Q: The target is a lipocalin-like domain-containing protein from Bacteroidales, possibly a single domain of it: MVCMTWGCDKKWPINGNLDGYWQLMTVETKANGTKTDCHRMYMGIQLHMVELTDLGGNGYKSFFGEFSYDEDQDIVIIKNLKGKNATSDDGQLAAIPDLNPYGINAQETVFKVVKADGKALILESDYARLTLRSF

The starting nanobody, numbered sequentially rather than by an antibody scheme, is: EVQLVESGGGLVQPGGSLRLSCVGSGRTSDIFFMGWYRQAPGQEPEFLARINYFGITDYADSVKGRFTISRDLAKSTVYLQMDYLKPEDTAVYYCNAKLATTLTSAWGQGTQVTVSS

Here is the predicted structure of the unmutated complex.
Amino acid sequence: MVCMTWGCDKKWPINGNLDGYWQLMTVETKANGTKTDCHRMYMGIQLHMVELTDLGGNGYKSFFGEFSYDEDQDIVIIKNLKGKNATSDDGQLAAIPDLNPYGINAQETVFKVVKADGKALILESDYARLTLRSF
Amino acid sequence: EVQLVESGGGLVQPGGSLRLSCVGSGRTSDIFFMGWYRQAPGQEPEFLARINYFGITDYADSVKGRFTISRDLAKSTVYLQMDYLKPEDTAVYYCNAKLATTLTSAWGQGTQVTVSS
């Protein structure tokens, strides 16, 4: 299918079932085993971009950054996250504590794809296990 | 490559309304989000509003409740509806797009908005 207009829901082959708008349901940190139920927090994935958004009034910041998926290794890399008010490519990187509510503790994070069936997405890093559902 | 063209700027009295348009052309299917910034003379650029590929909007606190971003997907166009305009809203307004393929930004040439009695 060829899509020539903005907002088309064509899925690009590089991300497979990972492209889409995902609700972040839980973040389980590995160091202390704490599992947090998230309230209206989201991850949007399209091509090489990811967006992390708080729509729940939790007081968290929102970010965008780089997304890449290695299908052969089933690995996701999220990096170079910046606050959503950044004007361009040279904006300041997000402070790490501001990323912690999304289960991220570094500017470059490698996730193993534990599950990606188009409805559920489970990503696991050395820091946290993220459970997401298609929104 | 994406090109952006703003329109709809002009002179308006305080308390008035204005609608800006930004038309994208080129590889518009690559756009992750589009948004609006403004810059008054001698000031830093200020983020105003953004709408992403999924339709999620975000606003700067300074304009929340007065400005509304919307889109027409078929026309690759975003709009900024500006209500209850004040003299401090006077600026050049710029459309911006972030491309998901190249991770780079495109900017329009700007449209002047002047709020004066």

What is the site like?

A: It spans strands bearing target Y21, Q46, M49, E51 and F64, plus loops around target W6, H48 and K84 to D89. All structures and outcomes here are computed predictions, not measurements.

Q: How do the binder replacements I56->P and D58->S in CDR2 fare?

A: The variant is inferior to the start by the score. P56 still touches target Y21 but loses L55, and S58 cannot keep the salt bridge to target K84. Either loss could matter.

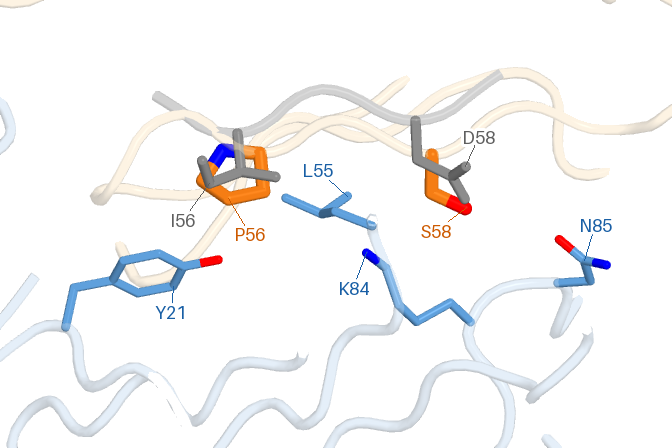
I56->P and D58->S near target Y21, L55 and K84, with old side chains gray, new ones orange and target residues blue. Each close-up shows one of several predicted models, with close polar atoms joined by dashes; only those that persist from model to model count as bonds in the text.

Q: What about N52->P with D58->L?

A: Predicted binding is greatly reduced, and the binder cannot be placed reliably. Neither new side chain can supply the old polar contacts, a hydrogen bond from N52 to target E51 and the salt bridge to target K84.

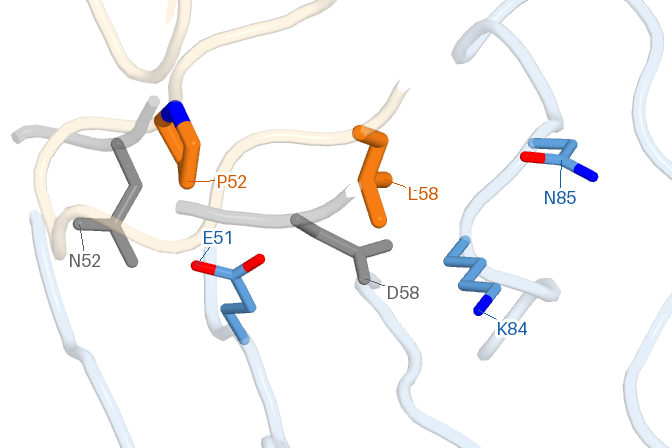
N52->P and D58->L beside target E51, K84 and N85.

Q: And I31->Y in CDR1 with I51->P in CDR2?

A: The modelled interface deteriorates. Both isoleucines lie against target W6. Afterwards the binder shifts, Y31 finds no stable partner, P51 only grazes target K84, and binder M34 also leaves the tryptophan. The hydrophobic pocket around that ring is probably disrupted.

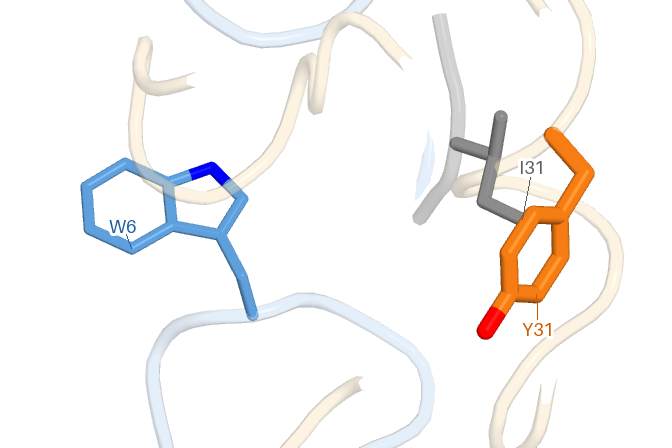
I31->Y beside target W6.

Q: What do K98->I and T104->S do in CDR3?

A: Predicted binding is improved, making this the running best. K98 touches target M49 and forms a salt bridge with target D89, whereas I98 nestles against target M49, F64 and S88. A nonpolar side chain plausibly suits the methionine and phenylalanine better. Position 104 only brushes the target either way, though its contribution is not isolated.

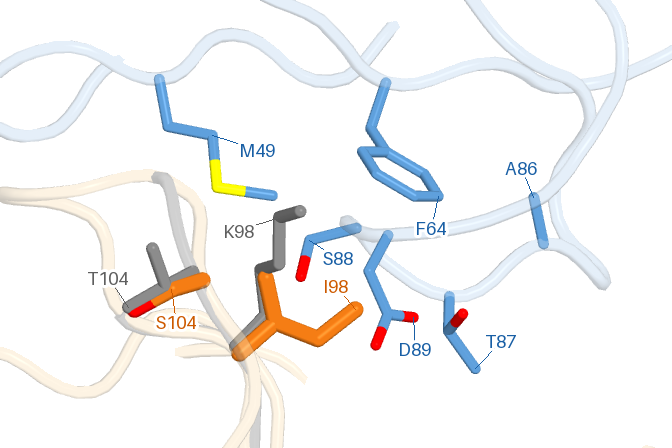
K98->I and T104->S near target M49, F64, S88 and D89.

Q: Building on that, what about I98->N and A100->V?

A: This is predicted to be very damaging, leaving no dependable pose. N98 would put a polar amide by target M49 and F64. A100 fits against target Q46 and L47 while its backbone bonds to that of target H48, so a branched valine may crowd it.

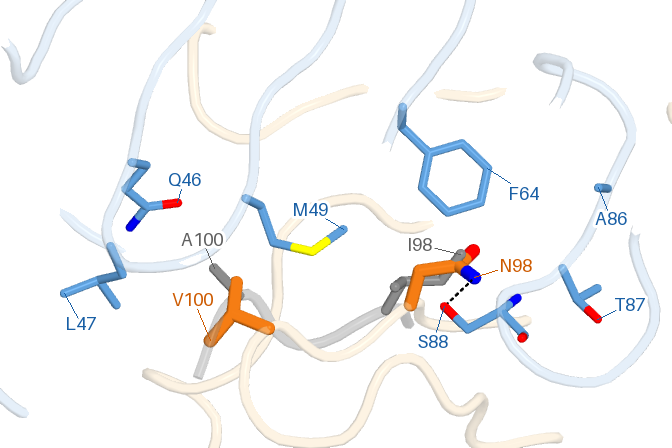
I98->N and A100->V near target Q46, L47, M49 and F64.

Q: How about F32->V and M34->W in CDR1?

A: The variant is far inferior by the score, and its placement is uncertain. F32 spans target Q46, M49 and E51, which valine may be too short to do. Tryptophan may overfill the space where M34 meets target W6.

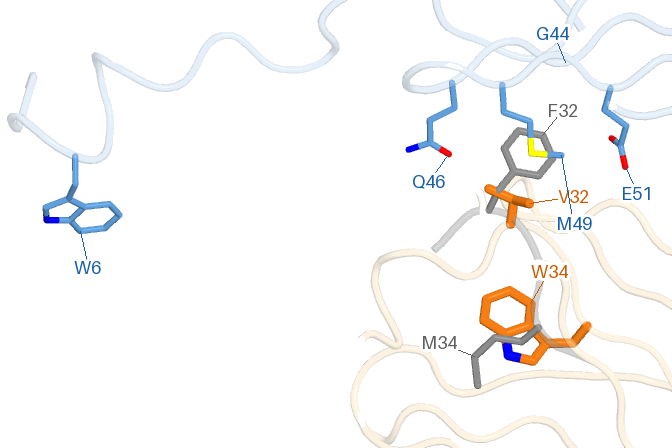
F32->V and M34->W near target W6, Q46, M49 and E51.

Q: And F32->I with Y53->R?

A: Predicted binding falls sharply, with no trustworthy pose to inspect. Two aromatic rings go at once, including Y53 in CDR2, which rests on target G7, C8 and Q46 and hydrogen-bonds to the C8 backbone. Losing those flat surfaces is a possible cause.

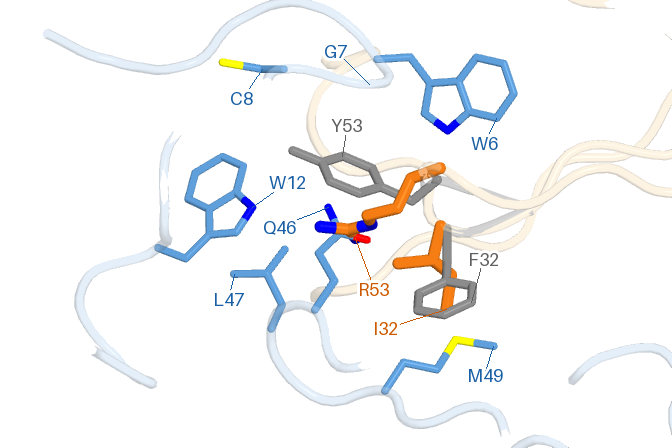
F32->I and Y53->R, laid onto the earlier design's pose, near target G7, C8, Q46 and M49.

Q: What happens with M34->G and L103->E?

A: The modelled interface deteriorates badly. Glycine gives up the contact with target W6. L103 in CDR3 lies against target H48 and E66, and E103 brings a negative charge close to that glutamate. A cavity and charge repulsion may both contribute.

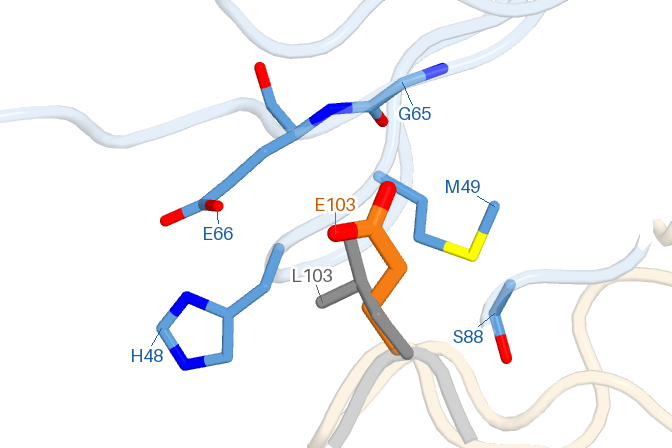
L103->E near target H48, M49, E66 and S88.

Q: What of F32->I paired with I56->Q?

A: It is far inferior by the score, and no clear pose emerges. Glutamine replaces a hydrophobic side chain that touches target Y21 and L55. Every variant so far lacking a ring at position 32 fares badly, which suggests the ring matters, although each carries another replacement.

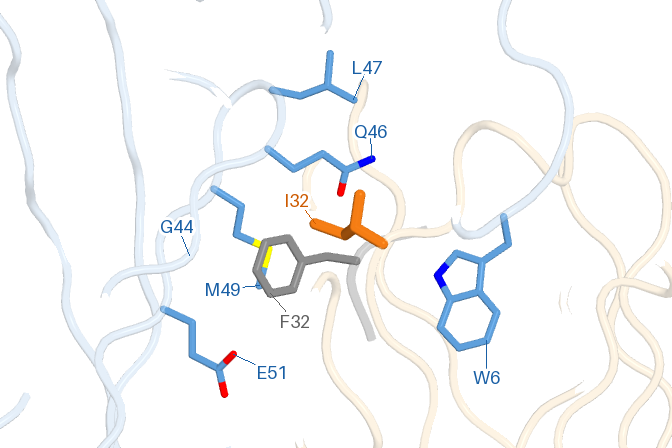
F32->I, laid onto the earlier design's pose, near target Q46, M49 and E51.

Q: And S29->V in CDR1 with Y53->F?

A: Predicted binding is essentially unchanged, so the running best stays. V29 still touches target M4, T5 and W12, and F53 still touches target G7, C8 and Q46. Hydrogen bonds to target C3, Q46 and C8 disappear, so they seem dispensable here.

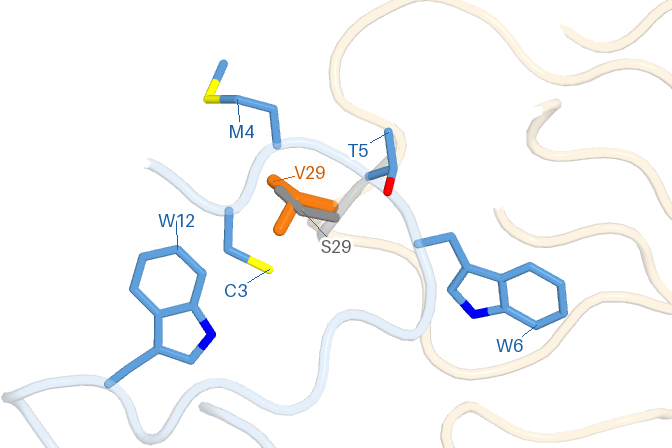
S29->V near target C3, M4, T5 and W12.

Q: What comes of T28->F in CDR1 with A100->L?

A: Predicted binding is greatly reduced, and the binder has no reliable placement. T28 hydrogen-bonds to the backbone of target M4, which a phenylalanine side chain cannot do. Leucine, like valine earlier, may be too bulky beside target Q46 and L47, though neither is tested alone.

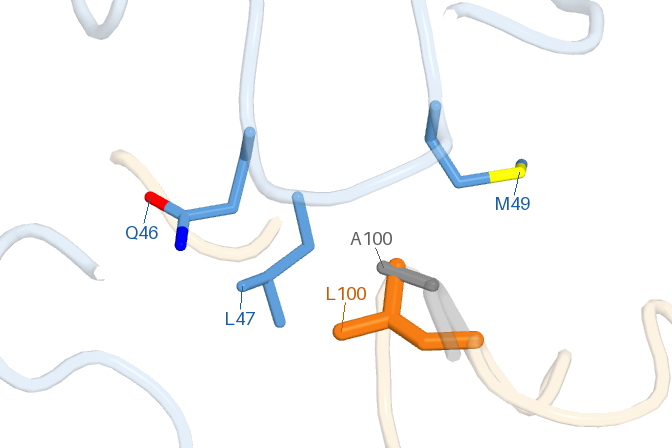
A100->L near target Q46, L47 and M49.

Q: How do S29->D and F32->Y fare?

A: The modelled interface improves, and both pass into the running best. Y32 keeps the ring's contacts with target Q46, M49 and E51 and adds a hydrogen bond to that glutamate. D29 retains only target W12 among the serine's partners. The tyrosine hydroxyl is an appealing explanation, but the two effects cannot be separated.

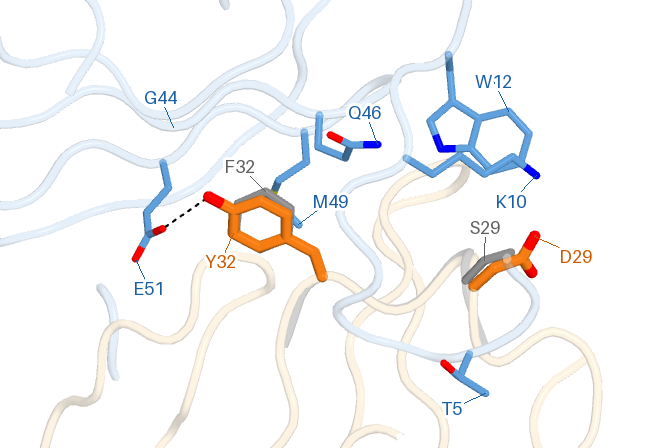
S29->D and F32->Y near target W12, Q46, M49 and E51.

Q: What about D58->N with S105->D in CDR3?

A: The pair is predicted to be tolerated, with no clear gain, so the running best stays. N58 trades the salt bridge for hydrogen bonds to target K84 and N85. S105 hydrogen-bonds to target S88, while D105 lies along target T87 to D89 and bonds to the backbones of S88 and D89. It also sits near the negative charge of D89, so gains and losses may cancel.

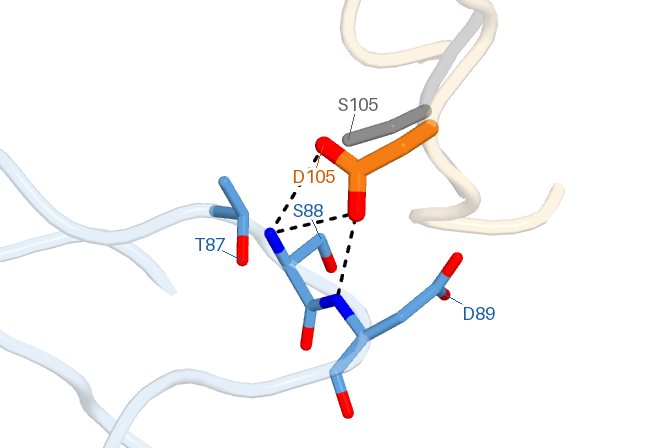
S105->D beside target T87, S88 and D89.

Q: And R50->L with Y53->E, both in CDR2?

A: This variant is far inferior by the score, with no credible pose. A leucine side chain cannot reproduce the hydrogen bond from R50 to the backbone of target K84. Glutamate replaces the ring lying on target G7 and Q46. Both variants with a charge at 53 fare badly while the one with phenylalanine holds level, hinting that an aromatic ring suits this spot.

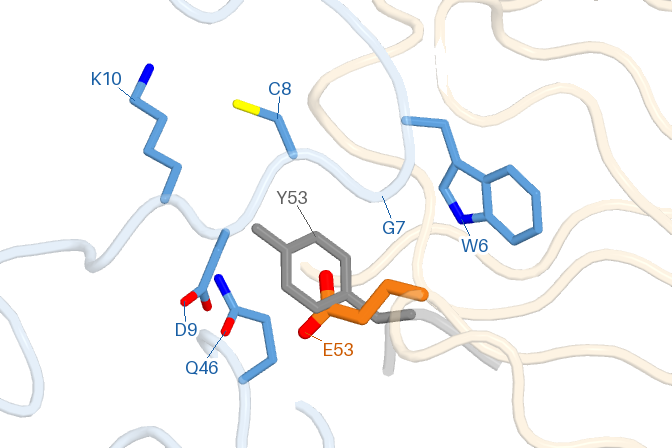
Y53->E, laid onto the earlier design's pose, near target G7, C8, D9 and Q46.

Q: What do R50->F and L103->G do?

A: They are predicted to be very damaging. F50 touches target K84 but loses the hydrogen bond to its backbone. In the running best, L103 covers target H48, M49, G65 and E66, whereas glycine only grazes M49. Removing that hydrophobic surface probably leaves a gap and may loosen CDR3, but either replacement could be responsible.

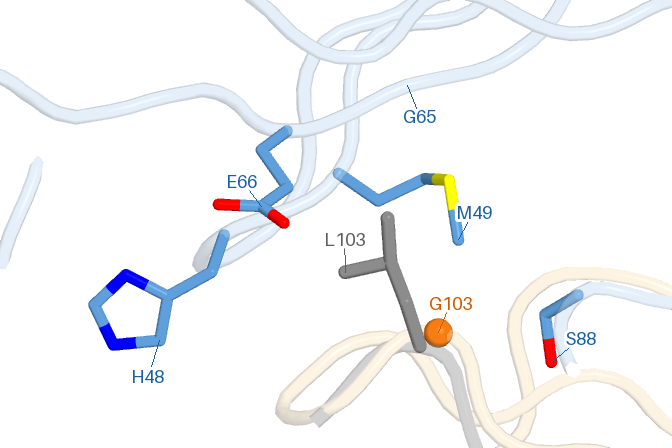
L103->G near target H48, M49, G65 and E66.

Q: How about F54->I in CDR2 with S105->D?

A: The variant is superior by the score and becomes the running best. F54 touches target G20 and Y21, while I54 keeps Y21 and reaches target F135. D105 again bonds to the backbones of target S88 and D89 despite the nearby like charge, and binder I98 gains contacts with target M49, T87 and S88. Isoleucine may fit its hydrophobic patch better, but the earlier S105->D variant also carries D58->N, so neither replacement can take sole credit.

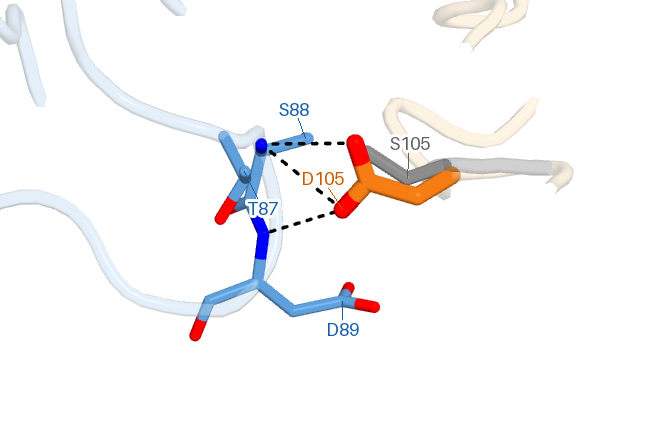
S105->D beside target T87, S88 and D89.

Q: Which design is best overall?

A: That last variant, which carries S29->D, F32->Y, F54->I, K98->I, T104->S and S105->D. It is far superior to the start by the score, and its interface is predicted with confidence.

Its sequence is: EVQLVESGGGLVQPGGSLRLSCVGSGRTDDIYFMGWYRQAPGQEPEFLARINYIGITDYADSVKGRFTISRDLAKSTVYLQMDYLKPEDTAVYYCNAILATTLSDAWGQGTQVTVSS

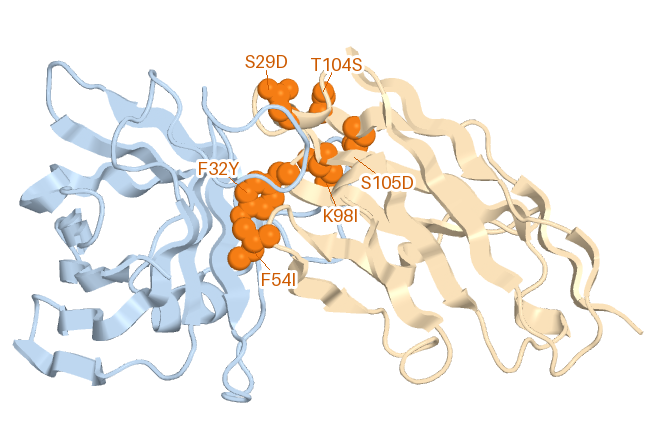
The whole final complex, with the target pale blue, the binder pale orange and the side chains that differ from the start as orange spheres.

Q: What does this target want from a binder?

A: The predictions favor a hydrophobic pocket for target W6, lined by binder I31, M34 and I51, and aromatic rings at 32 and 53 beside target Q46, with Y32 also bonding to target E51. They favor nonpolar side chains at 98 and 103 around target M49 and at 54 and 56 by target Y21, plus a small alanine at 100. Polar contacts complete the interface: binder N52 with target E51, R50 and D58 with target K84, and D105 with the target backbone at S88 and D89. Position 29 appears permissive.

The predictions disfavor prolines in CDR2, losing the ring at 32, charge at 53, bulk at 100, nonpolar replacements at 50, glycine or tryptophan at 34, and glycine or glutamate at 103. Because every variant pairs two replacements, these preferences for single positions remain inferences.